Designing a minibinder against bacterial L-fucose mutarotase

This site on bacterial L-fucose mutarotase mixes aromatic and aliphatic side chains with charged ones. The chemical problem is to shield the nonpolar surface from water while leaving each nearby charge either solvated or paired. The structures and outcomes described here all come from computation, and none has been measured.

Target sequence: MLNKIPKLLAPELVKAMMEMGHGDELVLADANFPGHALHSRVIRCDGTGIPELLDAILELFPLDHYADYQAALMSVVPGDSTVPVVWDTYKEIISGHDKEAVISHEERFAFYTRARSAYAIVVTGEEALYGNIILKKGVIKSV

Starting 63-residue minibinder: QNYHFTPKEEEEILDITLQYFPKKLADFVRNSKDKAQYLAEFLAYKKRLEEEEEKEGGSGHNQ

A model of the two together, with the target as the first chain:
């Protein structure tokens, strides 16, 4: 534990976030996401939901404003009646840290393609369907 | 309603996924209760990639 670092952030996650460069992506995966099937760098945060983890991450993690979007969600598939209410929670959390952030949507296999190319996948205990979110790391601004 | 494939068709589509994704993902899909839906979505994804390649004259997959 350190001052200023949110308690929820495990050392392995903070290390990955520090190692990431501008434009690298971090996946926050719900409990049903095939993270280990898609990627070799998987960080497990099984005891945590995504809303609280996202809020903690965004205390430290800048979003990429050189890109058209700062985060991406996995679209609900055609014919699925699921309404992912958790997405409103993600939008509120993100806007609290970055008022200009734009969230894009990706179809499942396009999302899987981006997840394979991400720096890391964080597997969580989030049980909401369609709860996965990709974050794109931005630049640290000079003080 | 989910799309239906014969067992032979399912394995043929799973083999095609190996050109795009790791074997572990094919195994994950094979063992899913939603297998037919994953396979239908994959075929739609593959079709879109092929259409983008024809339109752009190469691998048009956007990062």
């Amino acid at each position: 534990m350190l001052n200023k670092i949110p308690k929820l952030l495990a050392p392995e996650l903070v290390k990955a976030m520090m190692e990431m460069g501008h434009g690298d992506e971090l996946v926050l995966a719900d409990a049903n996401f095939p993270g280990h099937a898609l990627h070799s760098r998987v960080i497990r945060c099984d005891g945590t939901g995504i809303p609280e983890l996202l809020d903690a991450i965004l205390e430290l993690f800048p979003l990429d404003h050189y890109a058209d979007y700062q985060a991406a969600l996995m679209s609900v598939v055609p014919g699925d009646s699921t309404v992912p209410v958790v997405w409103d929670t993600y939008k509120e959390i993100i806007s609290g840290h970055d008022k200009e952030a734009v969230i894009s949507h990706e179809e499942r296999f396009a999302f899987y393609t981006r997840a394979r190319s991400a720096y890391a996948i964080v597997v969580t205990g989030e049980e909401a369907l369609y709860g996965n979110i990709i974050l794109k790391k931005g630049v640290i601004k000079s003080v | 309603q989910n799309y239906h494939f014969t067992p032979k068709e399912e394995e043929e589509i799973l083999d095609i996924t190996l050109q795009y994704f790791p074997k572990k993902l094919a195994d994950f899909v094979r063992n899913s209760k939603d297998k037919a839906q994953y396979l239908a979505e994959f075929l739609a994804y593959k079709k879109r990639l092929e259409e983008e390649e024809e339109k752009e004259g190469g691998s048009g997959h956007n990062q």

The binder meets the site mainly through its second and third helices and the loop after its first. Each step mutates the parent, meaning the best design so far. Mutations always refer to the binder.

L25N, in helix 2, is predicted to be strongly deleterious. The parent's leucine rests against target P34, L38 and Y112, whereas the asparagine variant cannot be placed reliably. An amide probably pays too much to shed its water among these largely nonpolar neighbors.

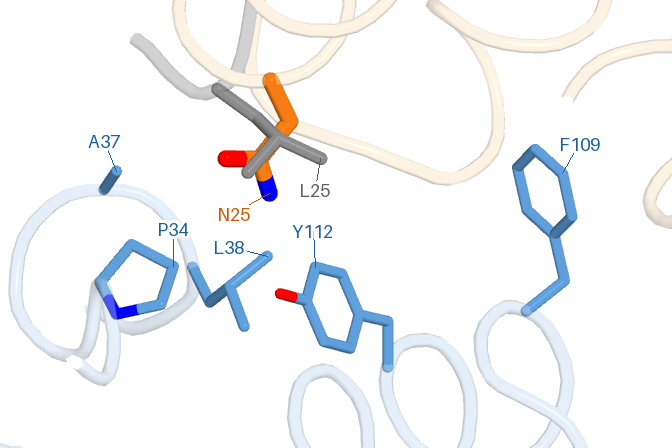
L25N beside target P34, L38 and Y112, with the old side chain in gray, the new one in orange and target residues in blue. Only one of the repeated predictions is pictured each time, with dashes for its possible hydrogen bonds; the discussion ignores those that don't recur across predictions.

The next step combines L25R with Q63M and underperforms badly in silico. No dependable binding mode emerges. Binder Q63, at the chain's end, has no lasting target contact, so a charge in the leucine's nonpolar seat is the likelier cause, although the mutations are not separated.

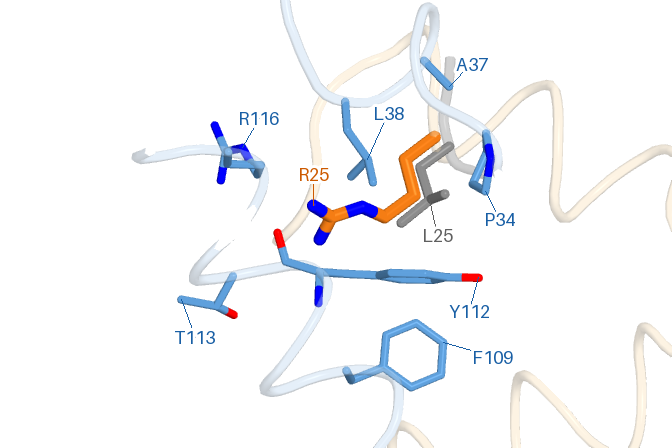
L25R overlaid on the parent's pose, near target P34, L38 and Y112.

Y38F in helix 3 and H61E in the tail are together predicted to be severely damaging. Binder Y38 lies against target R108, and phenylalanine keeps that contact while also reaching F109 and Y112. Binder position 61 stays unengaged. Elsewhere, binder E41 comes near target E107, and repulsion between these acids may contribute.

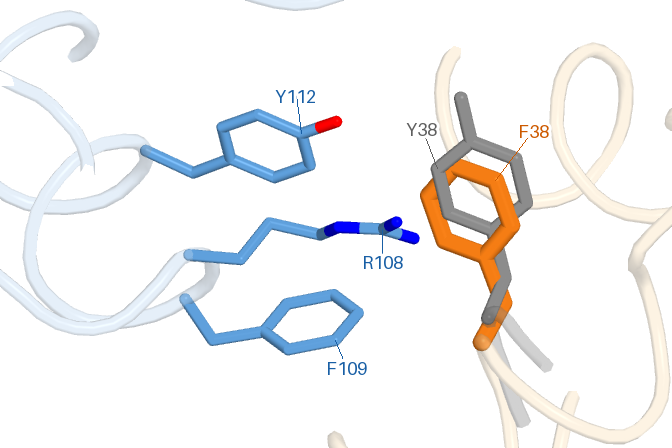
Y38F with target R108, F109 and Y112.

Y45H, in helix 3, is predicted to be neutral. Histidine keeps the tyrosine's packing against target F109 and A110 but loses its hydrogen bond to T113. This suggests that the ring contact matters more than that bond. The parent is retained.

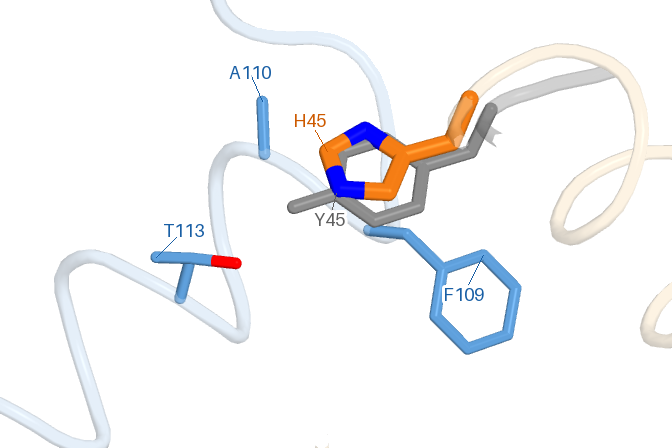
Y45H with target F109, A110 and T113.

Pairing L25M with H61E is predicted to be tolerated, without a gain, and neither is adopted. Methionine touches target P34, L38 and Y112 just as leucine does, and the tail glutamate finds no steady partner. One flexible hydrophobic side chain apparently substitutes for another here.

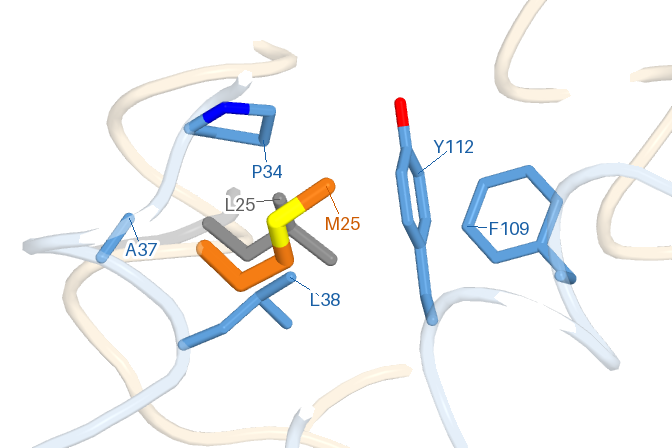
L25M among target P34, L38 and Y112.

Y38L underperforms the parent by a wide margin in silico. It removes the tyrosine lying along target R108, and the resulting complex is uncertain. A branched aliphatic group may be a poor stand-in for a flat, hydroxyl-bearing ring beside arginine.

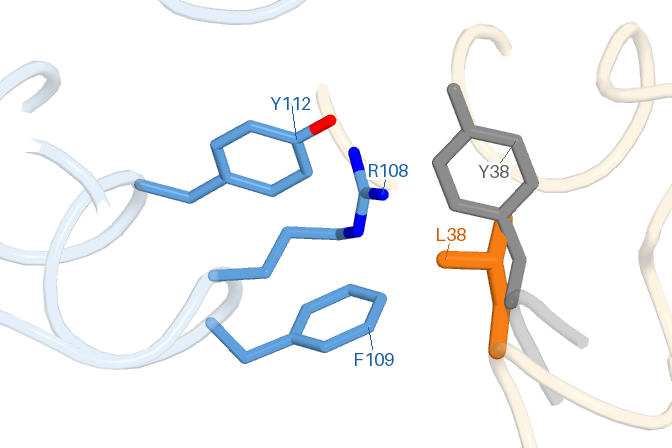
Y38L superimposed on the parent's pose, with target R108, F109 and Y112.

Q37N and F42M, both in helix 3, are jointly predicted to be highly deleterious. Shortening binder Q37 removes its glancing contact with target V77 and P78. Methionine still meets target F109, as binder F42 does, but without an aromatic ring. Either loss could matter, and this step cannot distinguish them.

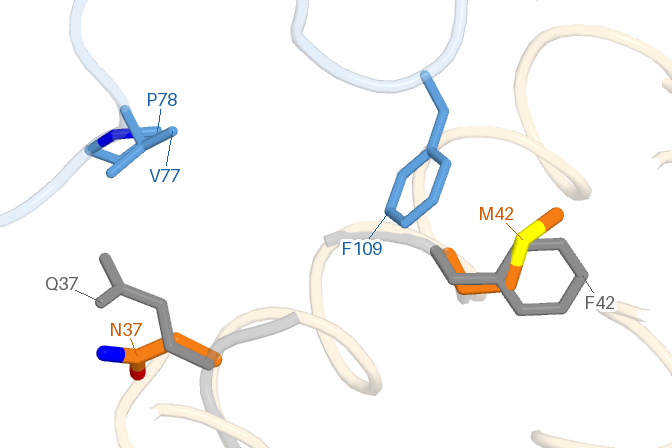
F42M and Q37N with target V77, P78 and F109.

E41M, also in helix 3, is predicted to be very damaging. The glutamate fits against target V77, R108 and F109 and forms a salt bridge with R108, while the methionine variant has no trustworthy placement. Methionine offers nonpolar surface but cannot pair with arginine, so the missing charge is a plausible cause.

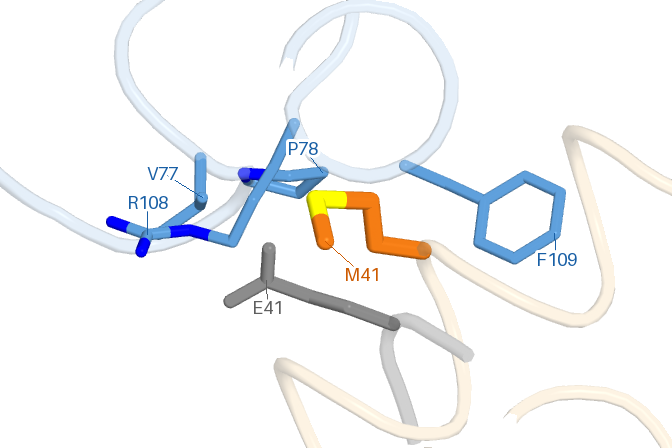
E41M near target V77, R108 and F109.

With Y38D and R48N together, the design greatly underperforms in silico. These helix 3 mutations remove both the ring against target R108 and the arginine that forms a salt bridge with target E107. The variant's position on the target is unresolved, as is each mutation's share of the loss.

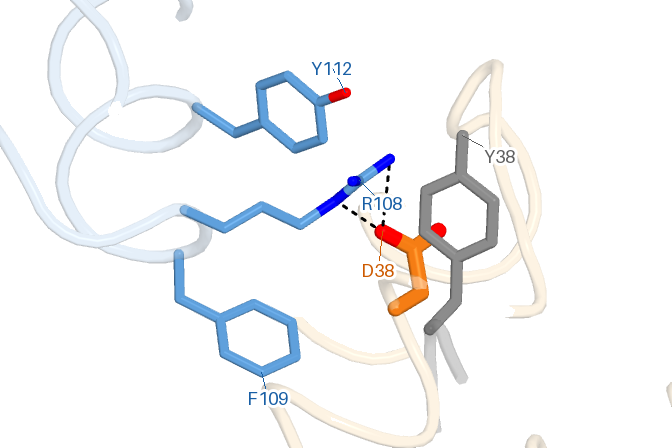
Y38D with target R108, F109 and Y112.

F28E in helix 2, combined with Y45R, is predicted to be strongly deleterious. In the parent, F28 covers target P34, and Y45 lies over target F109 and A110 while hydrogen bonding to T113. The variant yields no convincing complex. Putting charges over nonpolar surface is probably costly, though neither mutation is tested alone.

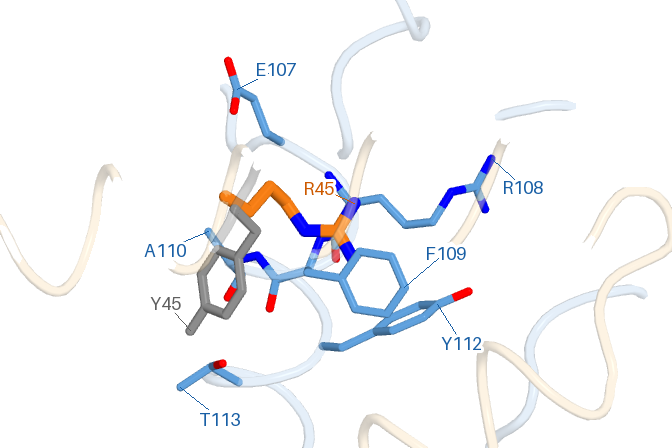
Y45R overlaid on the parent's pose, near target F109, A110 and T113.

Y38F on its own is predicted to be severely damaging, so the earlier pairing needs no contribution from H61E to account for its result. The ring again extends its contacts from target R108 to F109 and Y112, and binder Q37 gains a hydrogen bond to the backbone of target P78. The tyrosine hydroxyl seems important, but the contacts do not explain why.

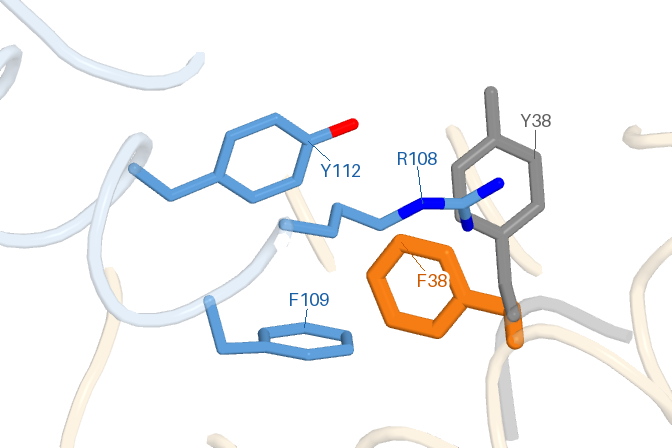
The single mutation Y38F beside target R108, F109 and Y112.

F21S, in the loop after helix 1, underperforms heavily in silico. The phenylalanine nestles against target F109, Y112 and R116, and with serine the binder has no well-defined placement. A small polar side chain presumably leaves this broad surface uncovered.

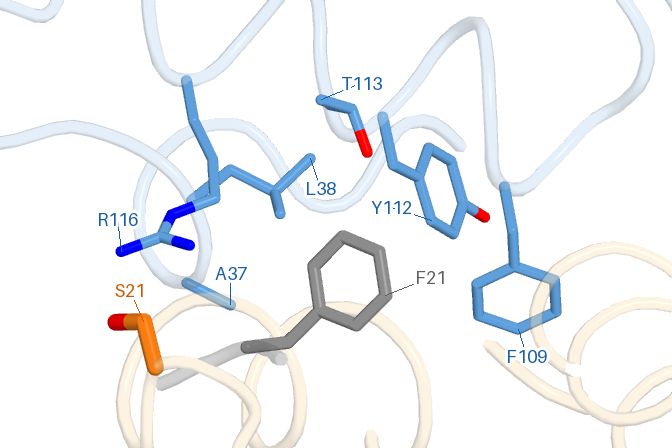
F21S superimposed on the parent's pose, with target F109, Y112 and R116.

L25E is predicted to be highly deleterious. A carboxylate replaces the leucine facing target P34, L38 and Y112, and no reliable complex results. Taken with asparagine, arginine and methionine, this suggests that the position needs nonpolar character and accepts neither sign of charge.

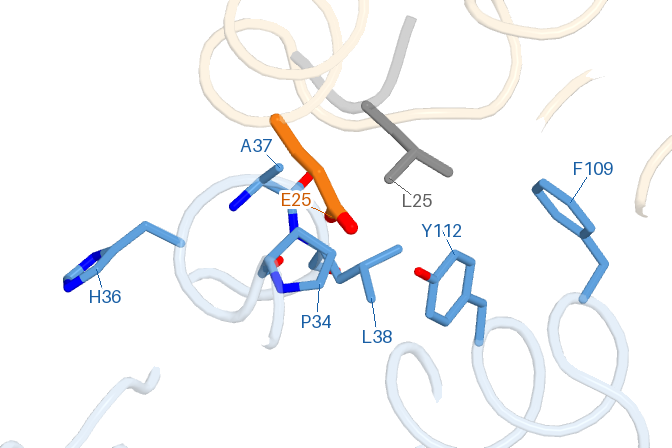
L25E overlaid on the parent's pose, among target P34, L38 and Y112.

V29I, in helix 2, is predicted to be beneficial. Valine makes no persistent contact with the target, but isoleucine reaches target F109. The extra carbon probably extends the hydrophobic interface while preserving valine's branched shape. This variant becomes the parent.

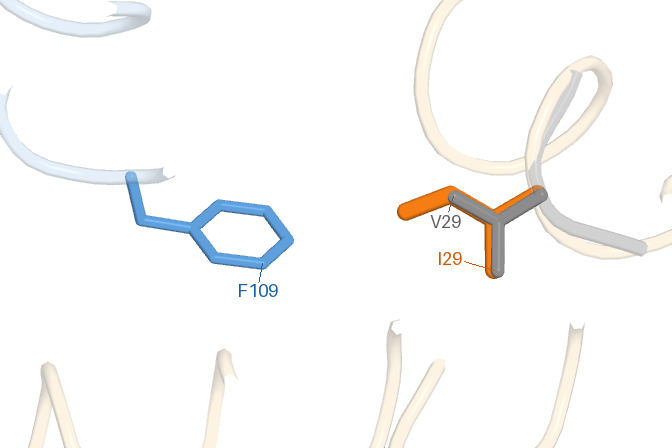
V29I beside target F109.

On the new parent, Q1H is predicted to be neutral and is not kept. The N-terminal glutamine only grazes target P78 and G79, and histidine holds no steady contact. That light touch appears to contribute little.

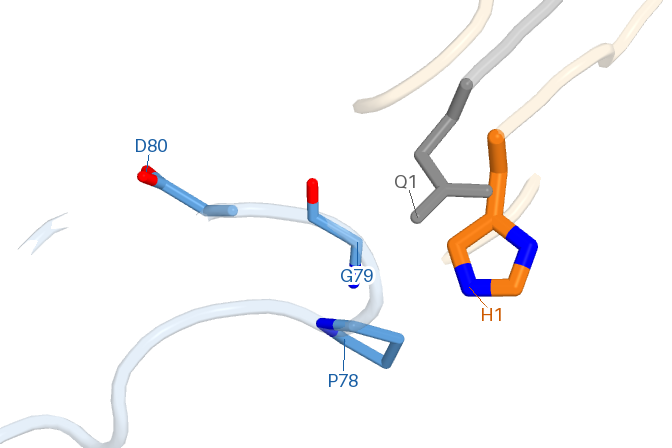
Q1H near target P78, G79 and D80.

L25F together with E53A outperforms the parent in silico. Phenylalanine retains the leucine's contacts with target P34, L38 and Y112 and adds A37 and F109. Binder F21 and P22 now reach target L38, and binder Q37 hydrogen bonds to the backbone of target P78, although binder E41 loses its packing against target R108. Position 53, in binder helix 3, has no steady target contact before or after. Fuller coverage by the ring is a reasonable explanation, but an effect of E53A cannot be excluded. Both mutations are carried forward.

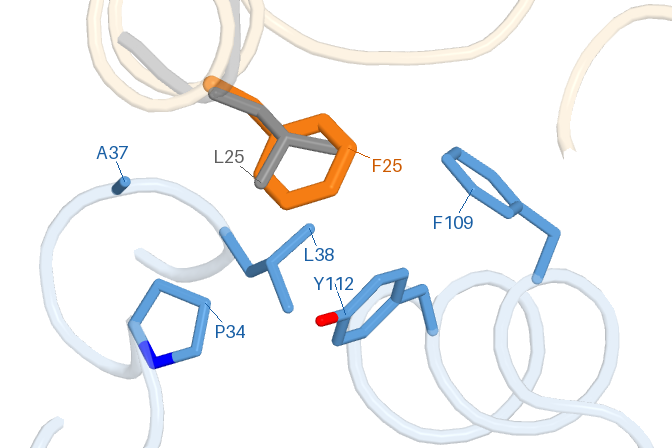
L25F among target P34, A37, L38, F109 and Y112.

The combination of F21L and F28H is predicted to be severely damaging. In this parent, binder F21 sits against target L38, F109, Y112 and T113, and binder F28 covers target P34. With both replaced, the model cannot settle on a placement. A smaller side chain at one position and a more polar ring at the other may each erode the nonpolar contact, but this step does not apportion the loss.

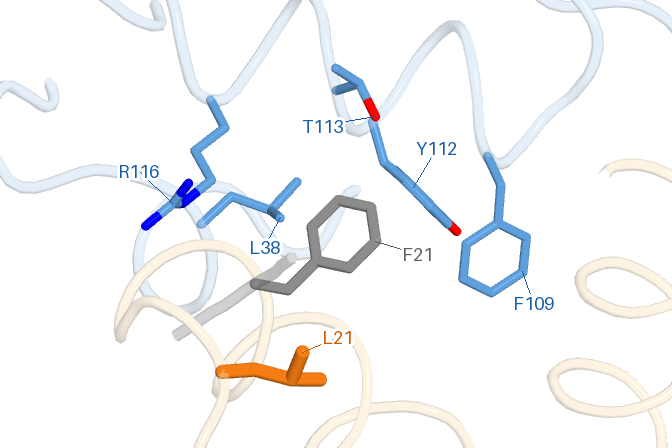
F21L overlaid on the parent's pose, with target L38, F109, Y112 and T113.

K24R with F28W, both in helix 2, is predicted to be tolerated but no better, so the parent stands. Arginine keeps the lysine's contact with target A37, meets H36 and hydrogen bonds to its backbone. Tryptophan covers target A37 as well as P34, and binder F25 gains a main-chain hydrogen bond with target A37. Meanwhile, binder Q37 loses its bond to target P78, and binder Y38 loses a contact it has in this parent with target Y112. The gains and losses may cancel.

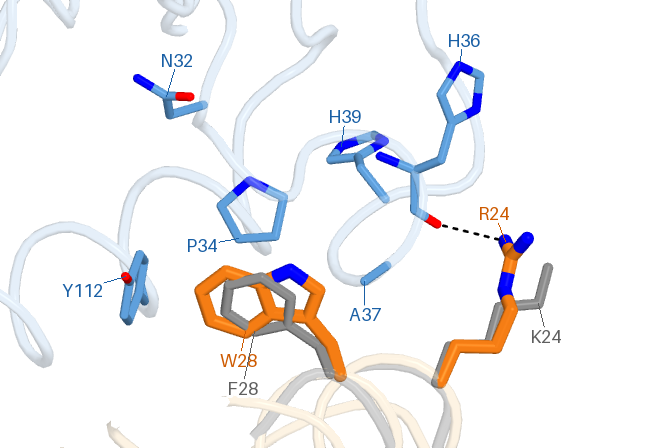
F28W and K24R with target P34, H36 and A37.

F21L alone is predicted to be deleterious, though less so than with F28H, and is not adopted. Leucine still touches target F109, Y112 and T113 but no longer reaches L38. Binder F25 also loses its contact with target F109, while binder Y45 gains packing against target T113. Leucine seems to supply some of the nonpolar surface that serine lacks, without the span of the ring. The comparison with the double mutant suggests that F28H adds harm of its own in that pairing.

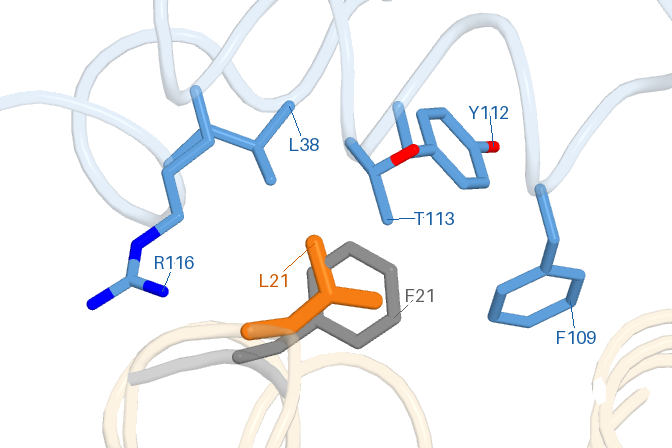
The single mutation F21L among target L38, F109, Y112 and T113.

The best design overall carries L25F, V29I and E53A. It outperforms the starting design by a wide margin in silico, and its interface is predicted with confidence.

Final minibinder: QNYHFTPKEEEEILDITLQYFPKKFADFIRNSKDKAQYLAEFLAYKKRLEEEAEKEGGSGHNQ

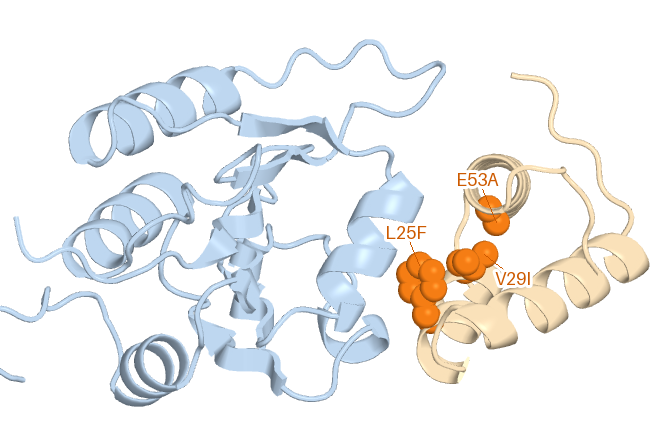
The whole final complex, with the target in pale blue, the binder in pale orange and the side chains introduced by L25F, V29I and E53A as orange spheres.

For this target, the predictions favor broad hydrophobic coverage of F109 and Y112, extending across P34 and L38. Binder positions 21 and 25 carry much of it. Position 21 does best with phenylalanine, worse with leucine and far worse with serine. Position 25 accepts leucine or methionine, and the best design has phenylalanine there, introduced alongside E53A. Isoleucine at binder position 29 is favored over valine, probably because it reaches target F109. Around this core, rings appear to suit binder positions 28, 42 and 45. Histidine is tolerated at 45 and tryptophan at 28, although the evidence for 28 and 42 comes only from paired mutations.

At the charged edge, the predictions favor keeping binder Y38 against target R108 and binder E41 in a salt bridge with that same arginine. Binder R48 pairs with target E107, though its contribution is never isolated. They disfavor polar or charged side chains at binder positions 21 and 25, an uncharged methionine in place of E41, and every replacement tried for Y38, even one that removes only its hydroxyl.